How does a small helical protein grip a surface where greasy side chains lie right beside charged and polar ones? Our site, on an EthD domain-containing protein from Pseudomonadota, poses that problem: covering nonpolar surface is generally favourable, while taking water away from polar groups has a cost. Every structure and binding effect described here is computed rather than measured.

The target sequence is: MIKMIAAVCRRPGMTHAECLSYMQHVHGGLTLDNPLTLKIYRQNHVFDSAFGTGAEVSHSMAVARDVITELCWDNAGDMQATFSNEYVRTKVGPDGRNFSDQSAALSLVVAEHEQPVVQPAVGCGAKVMHFLRAAEGLDLETFFTRWARAHEMALAAPEVAGSLRRCVHNRQLPEFNKMLAYFGGKDLPIYEGVAGLWYDNAAVIGAFRAYERALLEINAEADTAFYRPEQSFFIYATEVPIYTRDKD

The starting binder, an 89-residue miniprotein, is: SEEEKVKELLDKVTLQLFDIFAELVAKYGLGDIKDPKKKEEAKEKILAEINKAIPILLNKYLKGHISGEEIEKNKKEMQLMFRLIIKHY

Predicted structure:
Amino acid sequence: MIKMIAAVCRRPGMTHAECLSYMQHVHGGLTLDNPLTLKIYRQNHVFDSAFGTGAEVSHSMAVARDVITELCWDNAGDMQATFSNEYVRTKVGPDGRNFSDQSAALSLVVAEHEQPVVQPAVGCGAKVMHFLRAAEGLDLETFFTRWARAHEMALAAPEVAGSLRRCVHNRQLPEFNKMLAYFGGKDLPIYEGVAGLWYDNAAVIGAFRAYERALLEINAEADTAFYRPEQSFFIYATEVPIYTRDKD
Amino acid sequence: SEEEKVKELLDKVTLQLFDIFAELVAKYGLGDIKDPKKKEEAKEKILAEINKAIPILLNKYLKGHISGEEIEKNKKEMQLMFRLIIKHY
Repeated sequence: MIKMIAAVCRRPGMTHAECLSYMQHVHGGLTLDNPLTLKIYRQNHVFDSAFGTGAEVSHSMAVARDVITELCWDNAGDMQATFSNEYVRTKVGPDGRNFSDQSAALSLVVAEHEQPVVQPAVGCGAKVMHFLRAAEGLDLETFFTRWARAHEMALAAPEVAGSLRRCVHNRQLPEFNKMLAYFGGKDLPIYEGVAGLWYDNAAVIGAFRAYERALLEINAEADTAFYRPEQSFFIYATEVPIYTRDKD
Repeated sequence: SEEEKVKELLDKVTLQLFDIFAELVAKYGLGDIKDPKKKEEAKEKILAEINKAIPILLNKYLKGHISGEEIEKNKKEMQLMFRLIIKHY
């Protein structure tokens, strides 16, 4: 399975609520009318976010994200068939200007890697997406290994182990990075990883902060350092399913 | 700037190469091949054709804008990129 993640900023003049409604019903409706080779489409409707560590004087990212989209295909051929299709090129793609600031778009192509949790559950209503920049000079494979290890070490904290219901590491596929130039965001970083973390609704805000504190402690040691917290961000969202292909 | 113009031309080459690659994937019916040995043979043929297209497009758009050494560097990087991408097919 291959995934594309896009972090959307609403277009000028649009409220957050207007952007969410348009993306779910109008833009998502274009996919429902003709899903092509797409397997899964999710919209993560953001209700809060934080960028950096709190040690910074000002934000390095000018506009908060409104929706994080996830598009999944069985393979890269199905992904390419979607983007090469006339329907996408003339209907779905051009619709982006009706709800998004395309110059502010963040995107990446990823592979999913399920991570262990102590108390797994399904149907959890609260989701965190954590966008990580790899430590400067760290090769990508070492980043993925240290990130997975940091997750396992964070599970040693009882408040983390008791609250986290699912974790997925979305690992960047850098071979697709040149293809992203056509989706906008030329001056923005391509994040090396995006974690999906699922929690019970009542627990999410406090629980992720406990997880983040554990990552920061692990990252402070030279042998386990893996990311740049000051260039990373996370969002709290409701996961909204738009489309899922039935199994043949 | 000249640097911005070169980047714009390289992006144009990259876009056209992705279009050509998509056409090659369709031509060989790659998504319909179930036999792993035949699938790898088709991938090799697709890579051979894209590897021929890369220097043609680089010379078409970048000759006179960058050195021959820079054209050769970009050729090798693009050939590696498609070799890595096709593994996900």

The site is mostly helical, with target residues Ala76 to Gln80 forming one part and Glu175 to Phe183 another. The binder meets it with its first and third helices and its final residue. Each design is made from the current lead and compared with it, beginning with the starting binder.

## Serine at position 15

Does p.Leu15Ser favour binding or disfavour it? It strongly disfavours it, by prediction. In the binder's first helix, Leu15 rests against target Tyr182 and makes a backbone hydrogen bond to it. With serine, no reliable binding arrangement emerges, perhaps because so small and polar a side chain cannot cover the ring. Leucine stays.

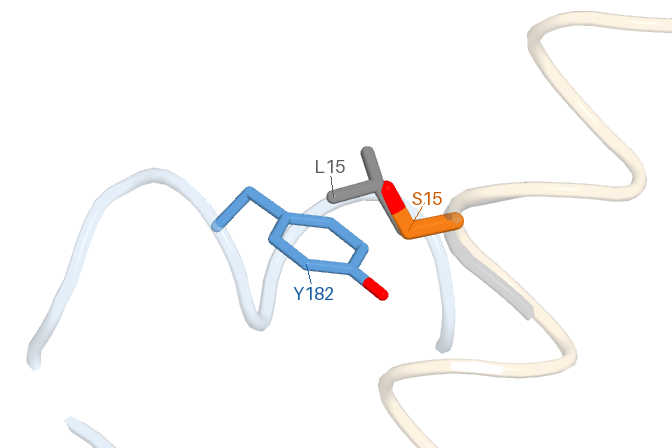
The p.Leu15Ser variant is laid onto the earlier pose, with the old side chain gray, the new one orange and target Tyr182 blue. Throughout, dashed lines are the polar contacts of just the one model drawn; the description keeps to bonds found in a majority of the models.

## Methionine at position 88

Is p.His88Met likely to gain or lose affinity? It is predicted to lose a great deal. His88, in the binder's third helix, touches target Leu173, Glu175 and Phe176, hydrogen-bonds to Glu175, and pairs backbone to backbone with target Ala76. The methionine variant cannot be placed with confidence, so we cannot tell which interaction matters. The current lead stands.

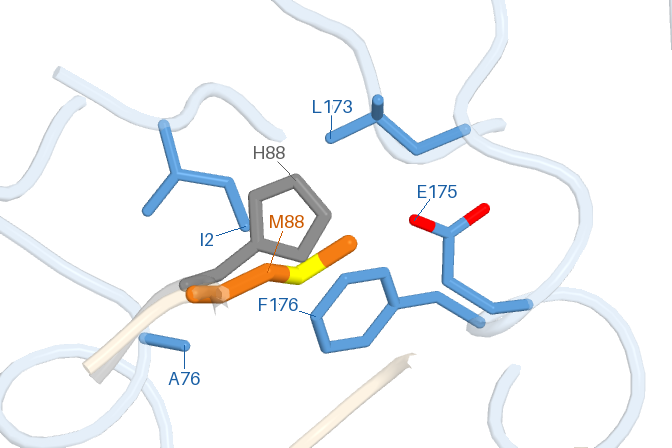
The p.His88Met variant is overlaid on the earlier pose, near target Ala76, Leu173, Glu175 and Phe176.

## Phenylalanine at position 15

Does p.Leu15Phe sacrifice binding strength? No, predicted strength improves greatly. Where leucine meets only target Tyr182, phenylalanine lies against Ala181 too, though the backbone hydrogen bond goes. Binder Phe18 and Asp19 gain contact with target Tyr182, and binder Ile85 with target Met179, while binder Ala22 and His88 ease away from target Gln80 and Glu175, respectively. The broader ring probably seats the binder better along this target helix. This design becomes the current lead.

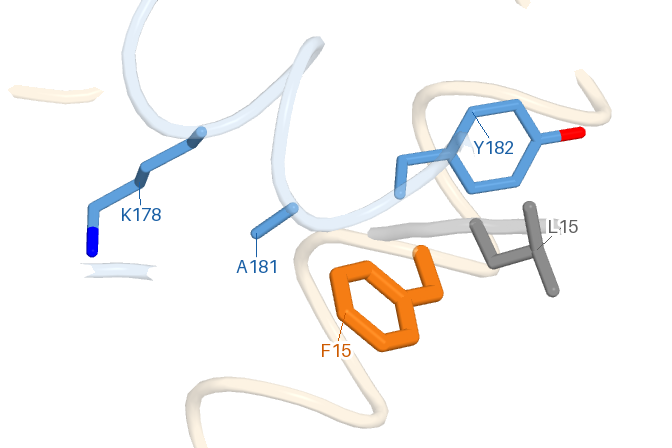
The p.Leu15Phe replacement appears with target Lys178, Ala181 and Tyr182.

## Valine at position 85

Does p.Ile85Val help binding or hinder it? It hinders modelled binding severely. From the third helix, Ile85 reaches target Glu175, Phe176 and Met179; valine, one carbon smaller, misses Met179. Binder Phe15, Phe18 and Asp19 also lose contacts, while Ala22 and His88 regain their earlier ones. That one carbon seems to support the fit of both binder helices, and we keep isoleucine.

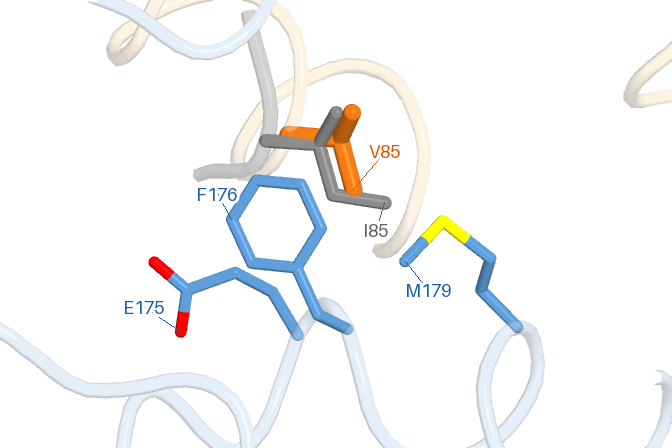
Target Glu175, Phe176 and Met179 are drawn around p.Ile85Val.

## Methionine at position 18

Should we expect p.Phe18Met to gain or lose affinity? We should expect a loss. In the first helix, Phe18 lies against target Lys178, Met179 and Tyr182. Methionine gives up Lys178 but adds target Phe183 and a backbone hydrogen bond to target Gln80. Its neighbours adjust, with binder Asp19 trading packing against target Tyr182 for a salt bridge to target Arg89. Despite the new contacts, a flexible chain may fill this space less well than a ring. Phe18 stays.

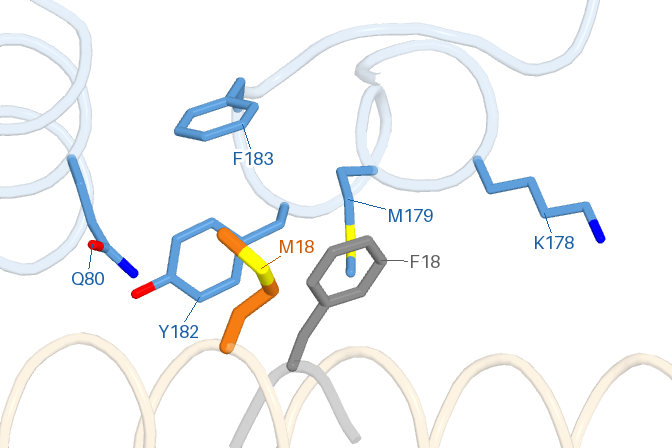
The p.Phe18Met replacement is shown among target Gln80, Lys178, Met179, Tyr182 and Phe183.

## Alanine at position 15

Does p.Phe15Ala cost binding strength? Yes, the computed cost is large. A methyl group replaces the ring that covers target Ala181 and Tyr182, and no dependable complex results. Taken with serine and leucine, this suggests that the position needs nonpolar bulk. We keep Phe15.

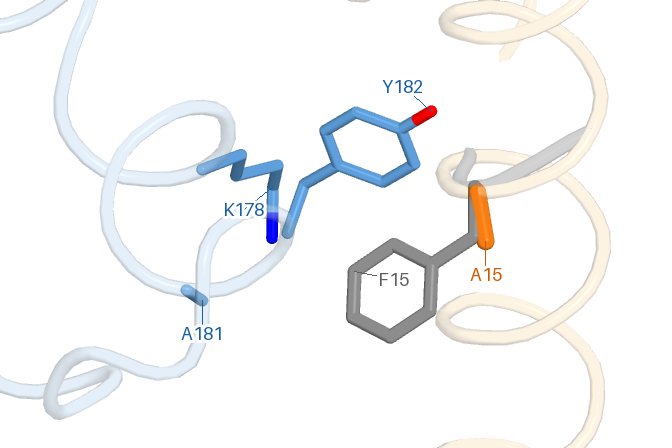
The p.Phe15Ala variant is superimposed on the earlier pose beside target Lys178, Ala181 and Tyr182.

## Histidine at position 18

Is p.Phe18His favourable or unfavourable for binding? Very unfavourable, the prediction says. Phenylalanine's contacts with target Lys178, Met179 and Tyr182 give way to an uncertain placement of the binder. Histidine is aromatic but smaller and more polar, so a ring alone appears insufficient on this greasy patch. The current lead is unchanged.

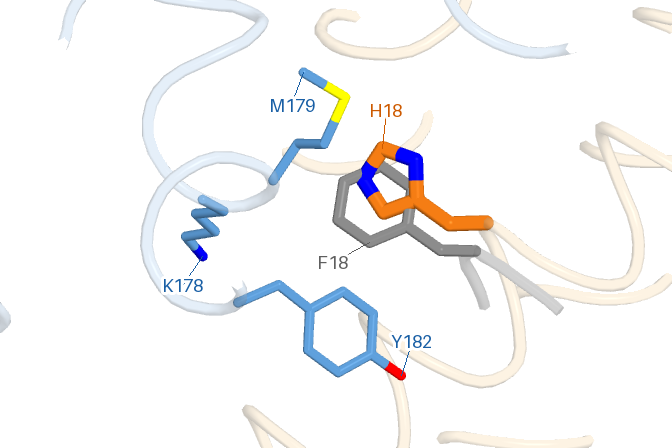
The p.Phe18His replacement is seen with target Lys178, Met179 and Tyr182.

## Isoleucine at position 14

Is affinity likely to rise or fall with p.Thr14Ile? It is predicted to rise. Both residues lean from the first helix onto target Lys178, but with isoleucine present, binder Asp11 also forms a salt bridge to that lysine. Remember that lysine has a hydrocarbon stem and a charged tip: isoleucine plausibly suits the stem while aspartate meets the tip. Ile14 joins Phe15 in the current lead.

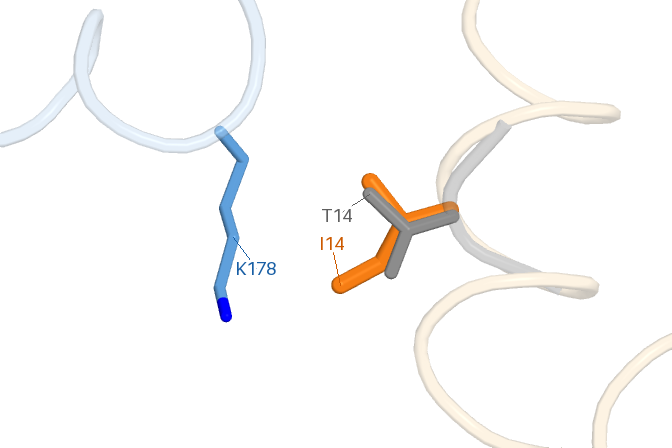
Target Lys178 is drawn beside p.Thr14Ile.

## Methionine at position 88, revisited

With Ile14 and Phe15 in place, does p.His88Met sacrifice binding strength? Yes, predicted strength again drops sharply. This time we can see what goes. Methionine touches only target Leu173, losing the contact with target Phe176 and the hydrogen bonds to target Ala76 and Glu175. The improved first helix apparently cannot compensate, and His88 remains.

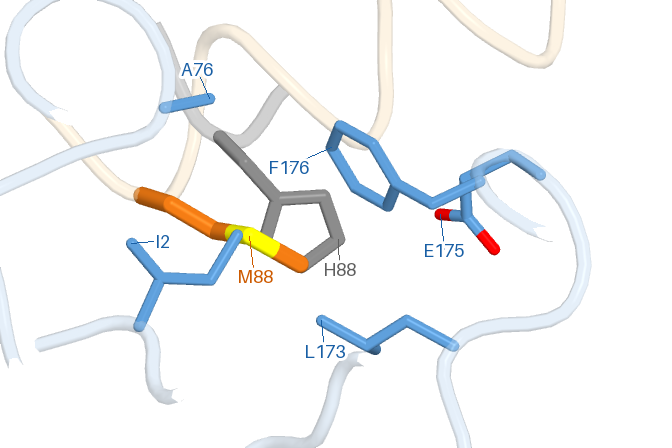
The p.His88Met replacement appears among target Ala76, Leu173, Glu175 and Phe176.

## Phenylalanine at position 22

Does p.Ala22Phe favour binding or disfavour it? It favours it in the modelled complex. Ala22, in the first helix, only grazes target Gln80. Phenylalanine settles against target Gln80, Met179, Tyr182 and Phe183, probably filling a largely nonpolar space between the two parts of the site. We carry Phe22 forward in the current lead.

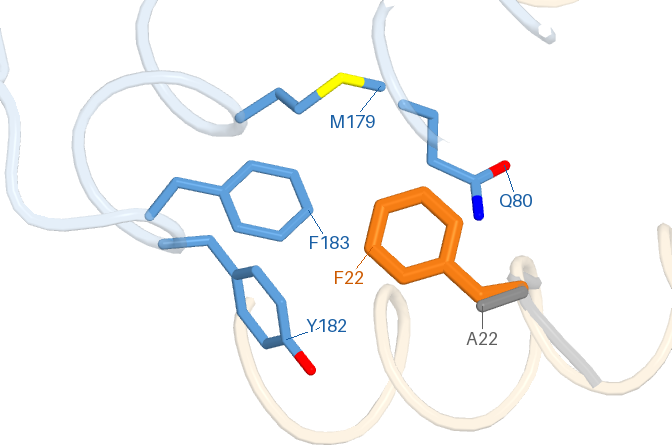
Target Gln80, Met179, Tyr182 and Phe183 are shown with p.Ala22Phe.

## Glutamate at position 81

Is p.Met81Glu likely to gain or lose affinity? Likely neither; predicted affinity holds. Met81, in the third helix, lies along target Glu175 and Lys178. Glutamate exchanges that packing for a salt bridge to Lys178, and the trade may be roughly even. The current lead keeps methionine.

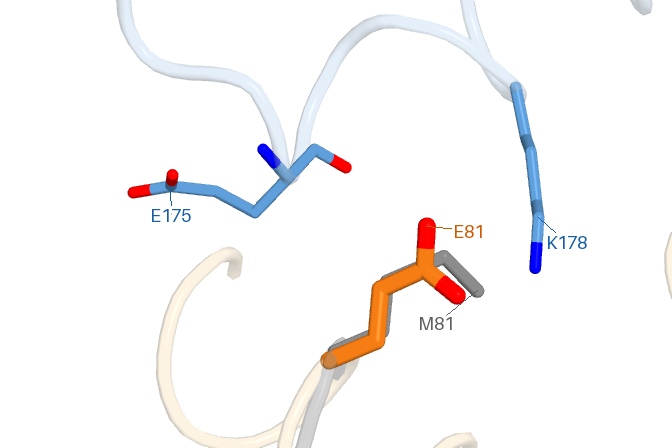
The p.Met81Glu replacement is drawn with target Glu175 and Lys178.

## Asparagine at position 81

Does p.Met81Asn give up binding strength? No, computed strength is about the same. Asparagine loses methionine's contact with target Lys178 but stays against target Glu175 and hydrogen-bonds to its backbone. This position seems able to use quite different chemistries. With no clear gain, Met81 stays.

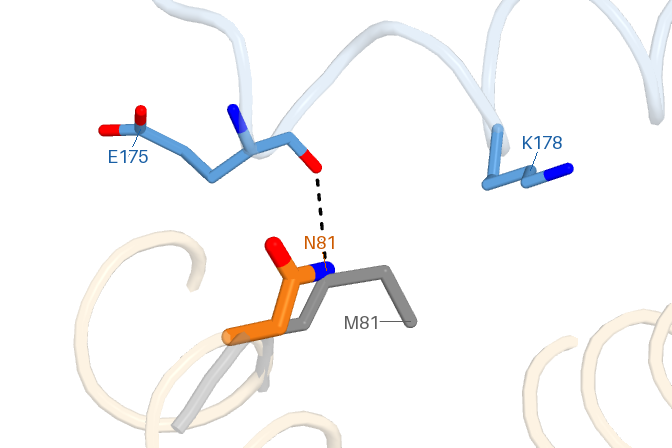
Target Glu175 and Lys178 appear beside p.Met81Asn.

## Phenylalanine at position 88

Does p.His88Phe work for binding or against it? Heavily against it, by prediction. Phenylalanine preserves the backbone bond to target Ala76 and the packing with target Leu173 and Phe176. The hydrogen bond to target Glu175 disappears, however, and binder Asp19 no longer rests against target Tyr182. As with methionine, a nonpolar side chain may be a poor match here. We retain histidine.

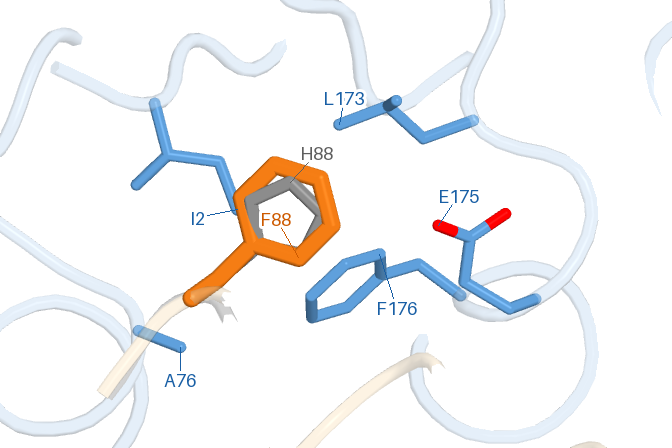
The p.His88Phe replacement is shown near target Ala76, Leu173, Glu175 and Phe176.

## Tyrosine at position 84

Would you expect p.Leu84Tyr to raise or lower affinity? It lowers predicted affinity substantially. Leu84 sits in the third helix against target Glu175, whereas the tyrosine variant finds no trustworthy position on the target. The larger ring may crowd the interface, though we have no contacts to confirm that. Leucine stays.

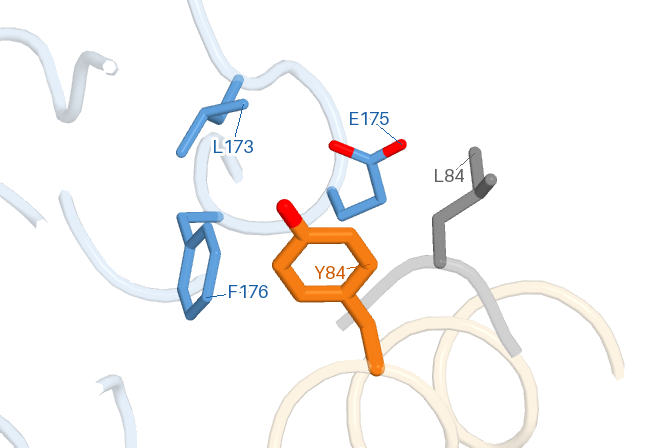
Target Leu173, Glu175 and Phe176 are drawn with p.Leu84Tyr.

## Asparagine at position 89

Does p.Tyr89Asn sacrifice binding strength? Yes, the modelled loss is large. Tyr89, just beyond the binder's third helix, covers target Ala76, Gly77 and Gln80 and hydrogen-bonds to Gln80. Asparagine still touches Ala76 and bonds to the Gly77 backbone, but it loses Gln80, and the binder shifts. A small amide probably cannot replace the ring's broad surface. We keep Tyr89.

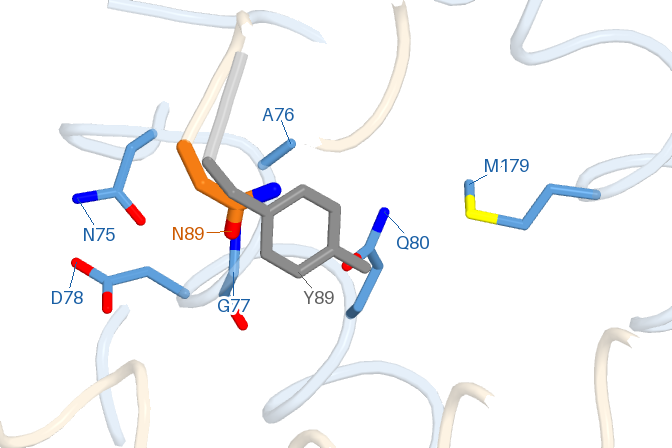
The p.Tyr89Asn replacement appears with target residues including Ala76, Gly77 and Gln80.

## Tyrosine at position 22

Does p.Phe22Tyr favour binding or disfavour it? It is predicted to disfavour it. Both rings meet target Gln80, Met179, Tyr182 and Phe183, so the contacts do not explain the difference. Possibly the added hydroxyl loses water without finding a partner. Phe22 remains.

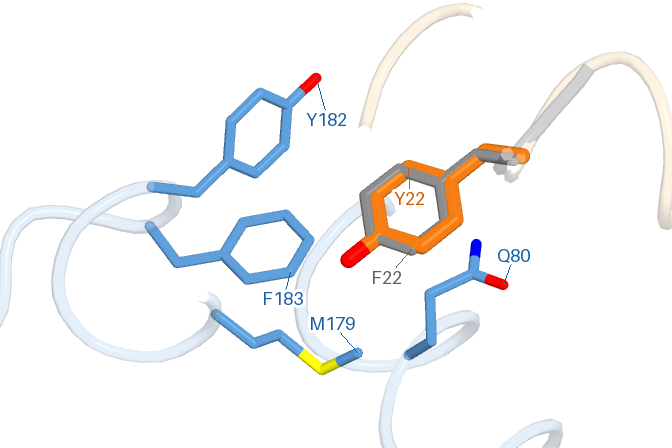
The p.Phe22Tyr replacement is seen among target Gln80, Met179, Tyr182 and Phe183.

## Alanine at position 43

Is p.Lys43Ala likely to gain or lose affinity? Neither, it seems; computed affinity is about level. Position 43 lies in the binder's second helix, where neither lysine nor alanine makes lasting contact with the target, which presumably explains the indifference. The current lead keeps lysine.

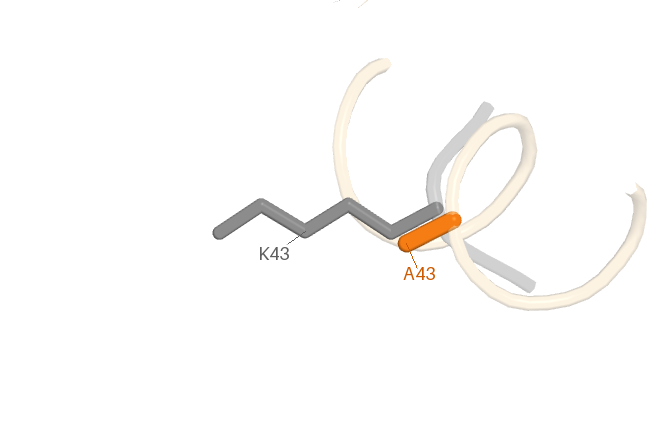
The p.Lys43Ala replacement is shown with no target residue close enough to draw.

## Glutamate at position 88

Does p.His88Glu cost binding strength? No, predicted strength is roughly preserved. Glutamate keeps the backbone bond to target Ala76 and the contact with target Phe176. Yet it loses target Leu173 and the hydrogen bond to target Glu175, and brings a like charge close to that residue. The contacts do not explain this tolerance, but it suggests that polarity matters more here than that particular hydrogen bond. His88 stays.

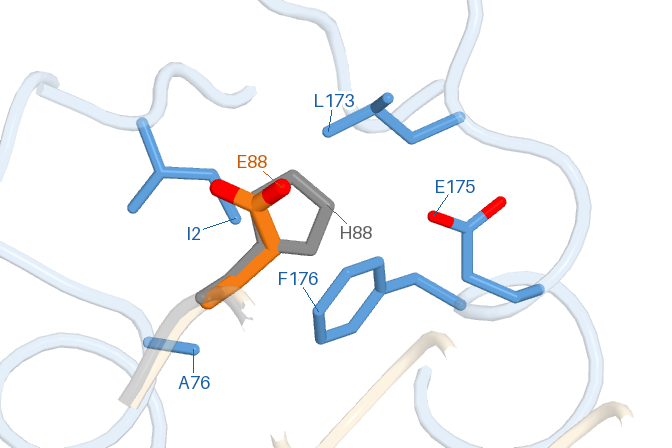
Target Ala76, Leu173, Glu175 and Phe176 are drawn around p.His88Glu.

## What the target asks of a binder

The best design of the series combines p.Thr14Ile, p.Leu15Phe and p.Ala22Phe. It is predicted to bind far better than the starting binder, and its interface is modelled with confidence.

Its sequence is: SEEEKVKELLDKVIFQLFDIFFELVAKYGLGDIKDPKKKEEAKEKILAEINKAIPILLNKYLKGHISGEEIEKNKKEMQLMFRLIIKHY

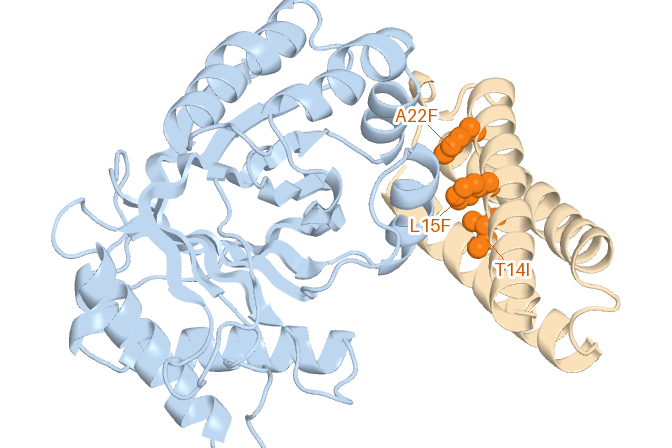
The whole final complex shows the target in pale blue and the binder in pale orange, with side chains that differ from the start as orange spheres.

So what do the predictions favour? On the binder's first helix, they favour substantial nonpolar side chains: isoleucine at 14 against target Lys178, and phenylalanines at 15, 18 and 22 around target Tyr182 and its neighbours. They argue against small residues at 15, methionine or histidine at 18, and an added hydroxyl on the ring at 22.

At the binder's other end, they favour Leu84 over the bulkier tyrosine, Ile85 over the shorter valine, and Tyr89 over asparagine. Position 88 fares best with a polar side chain, histidine or glutamate, and its backbone bonded to target Ala76; methionine and phenylalanine are the ones to avoid there. Binder positions 81 and 43 tolerate the replacements tried. Overall, the predictions favour closely fitted hydrocarbon over the target's greasy patch, with polar groups kept at the binder's tip.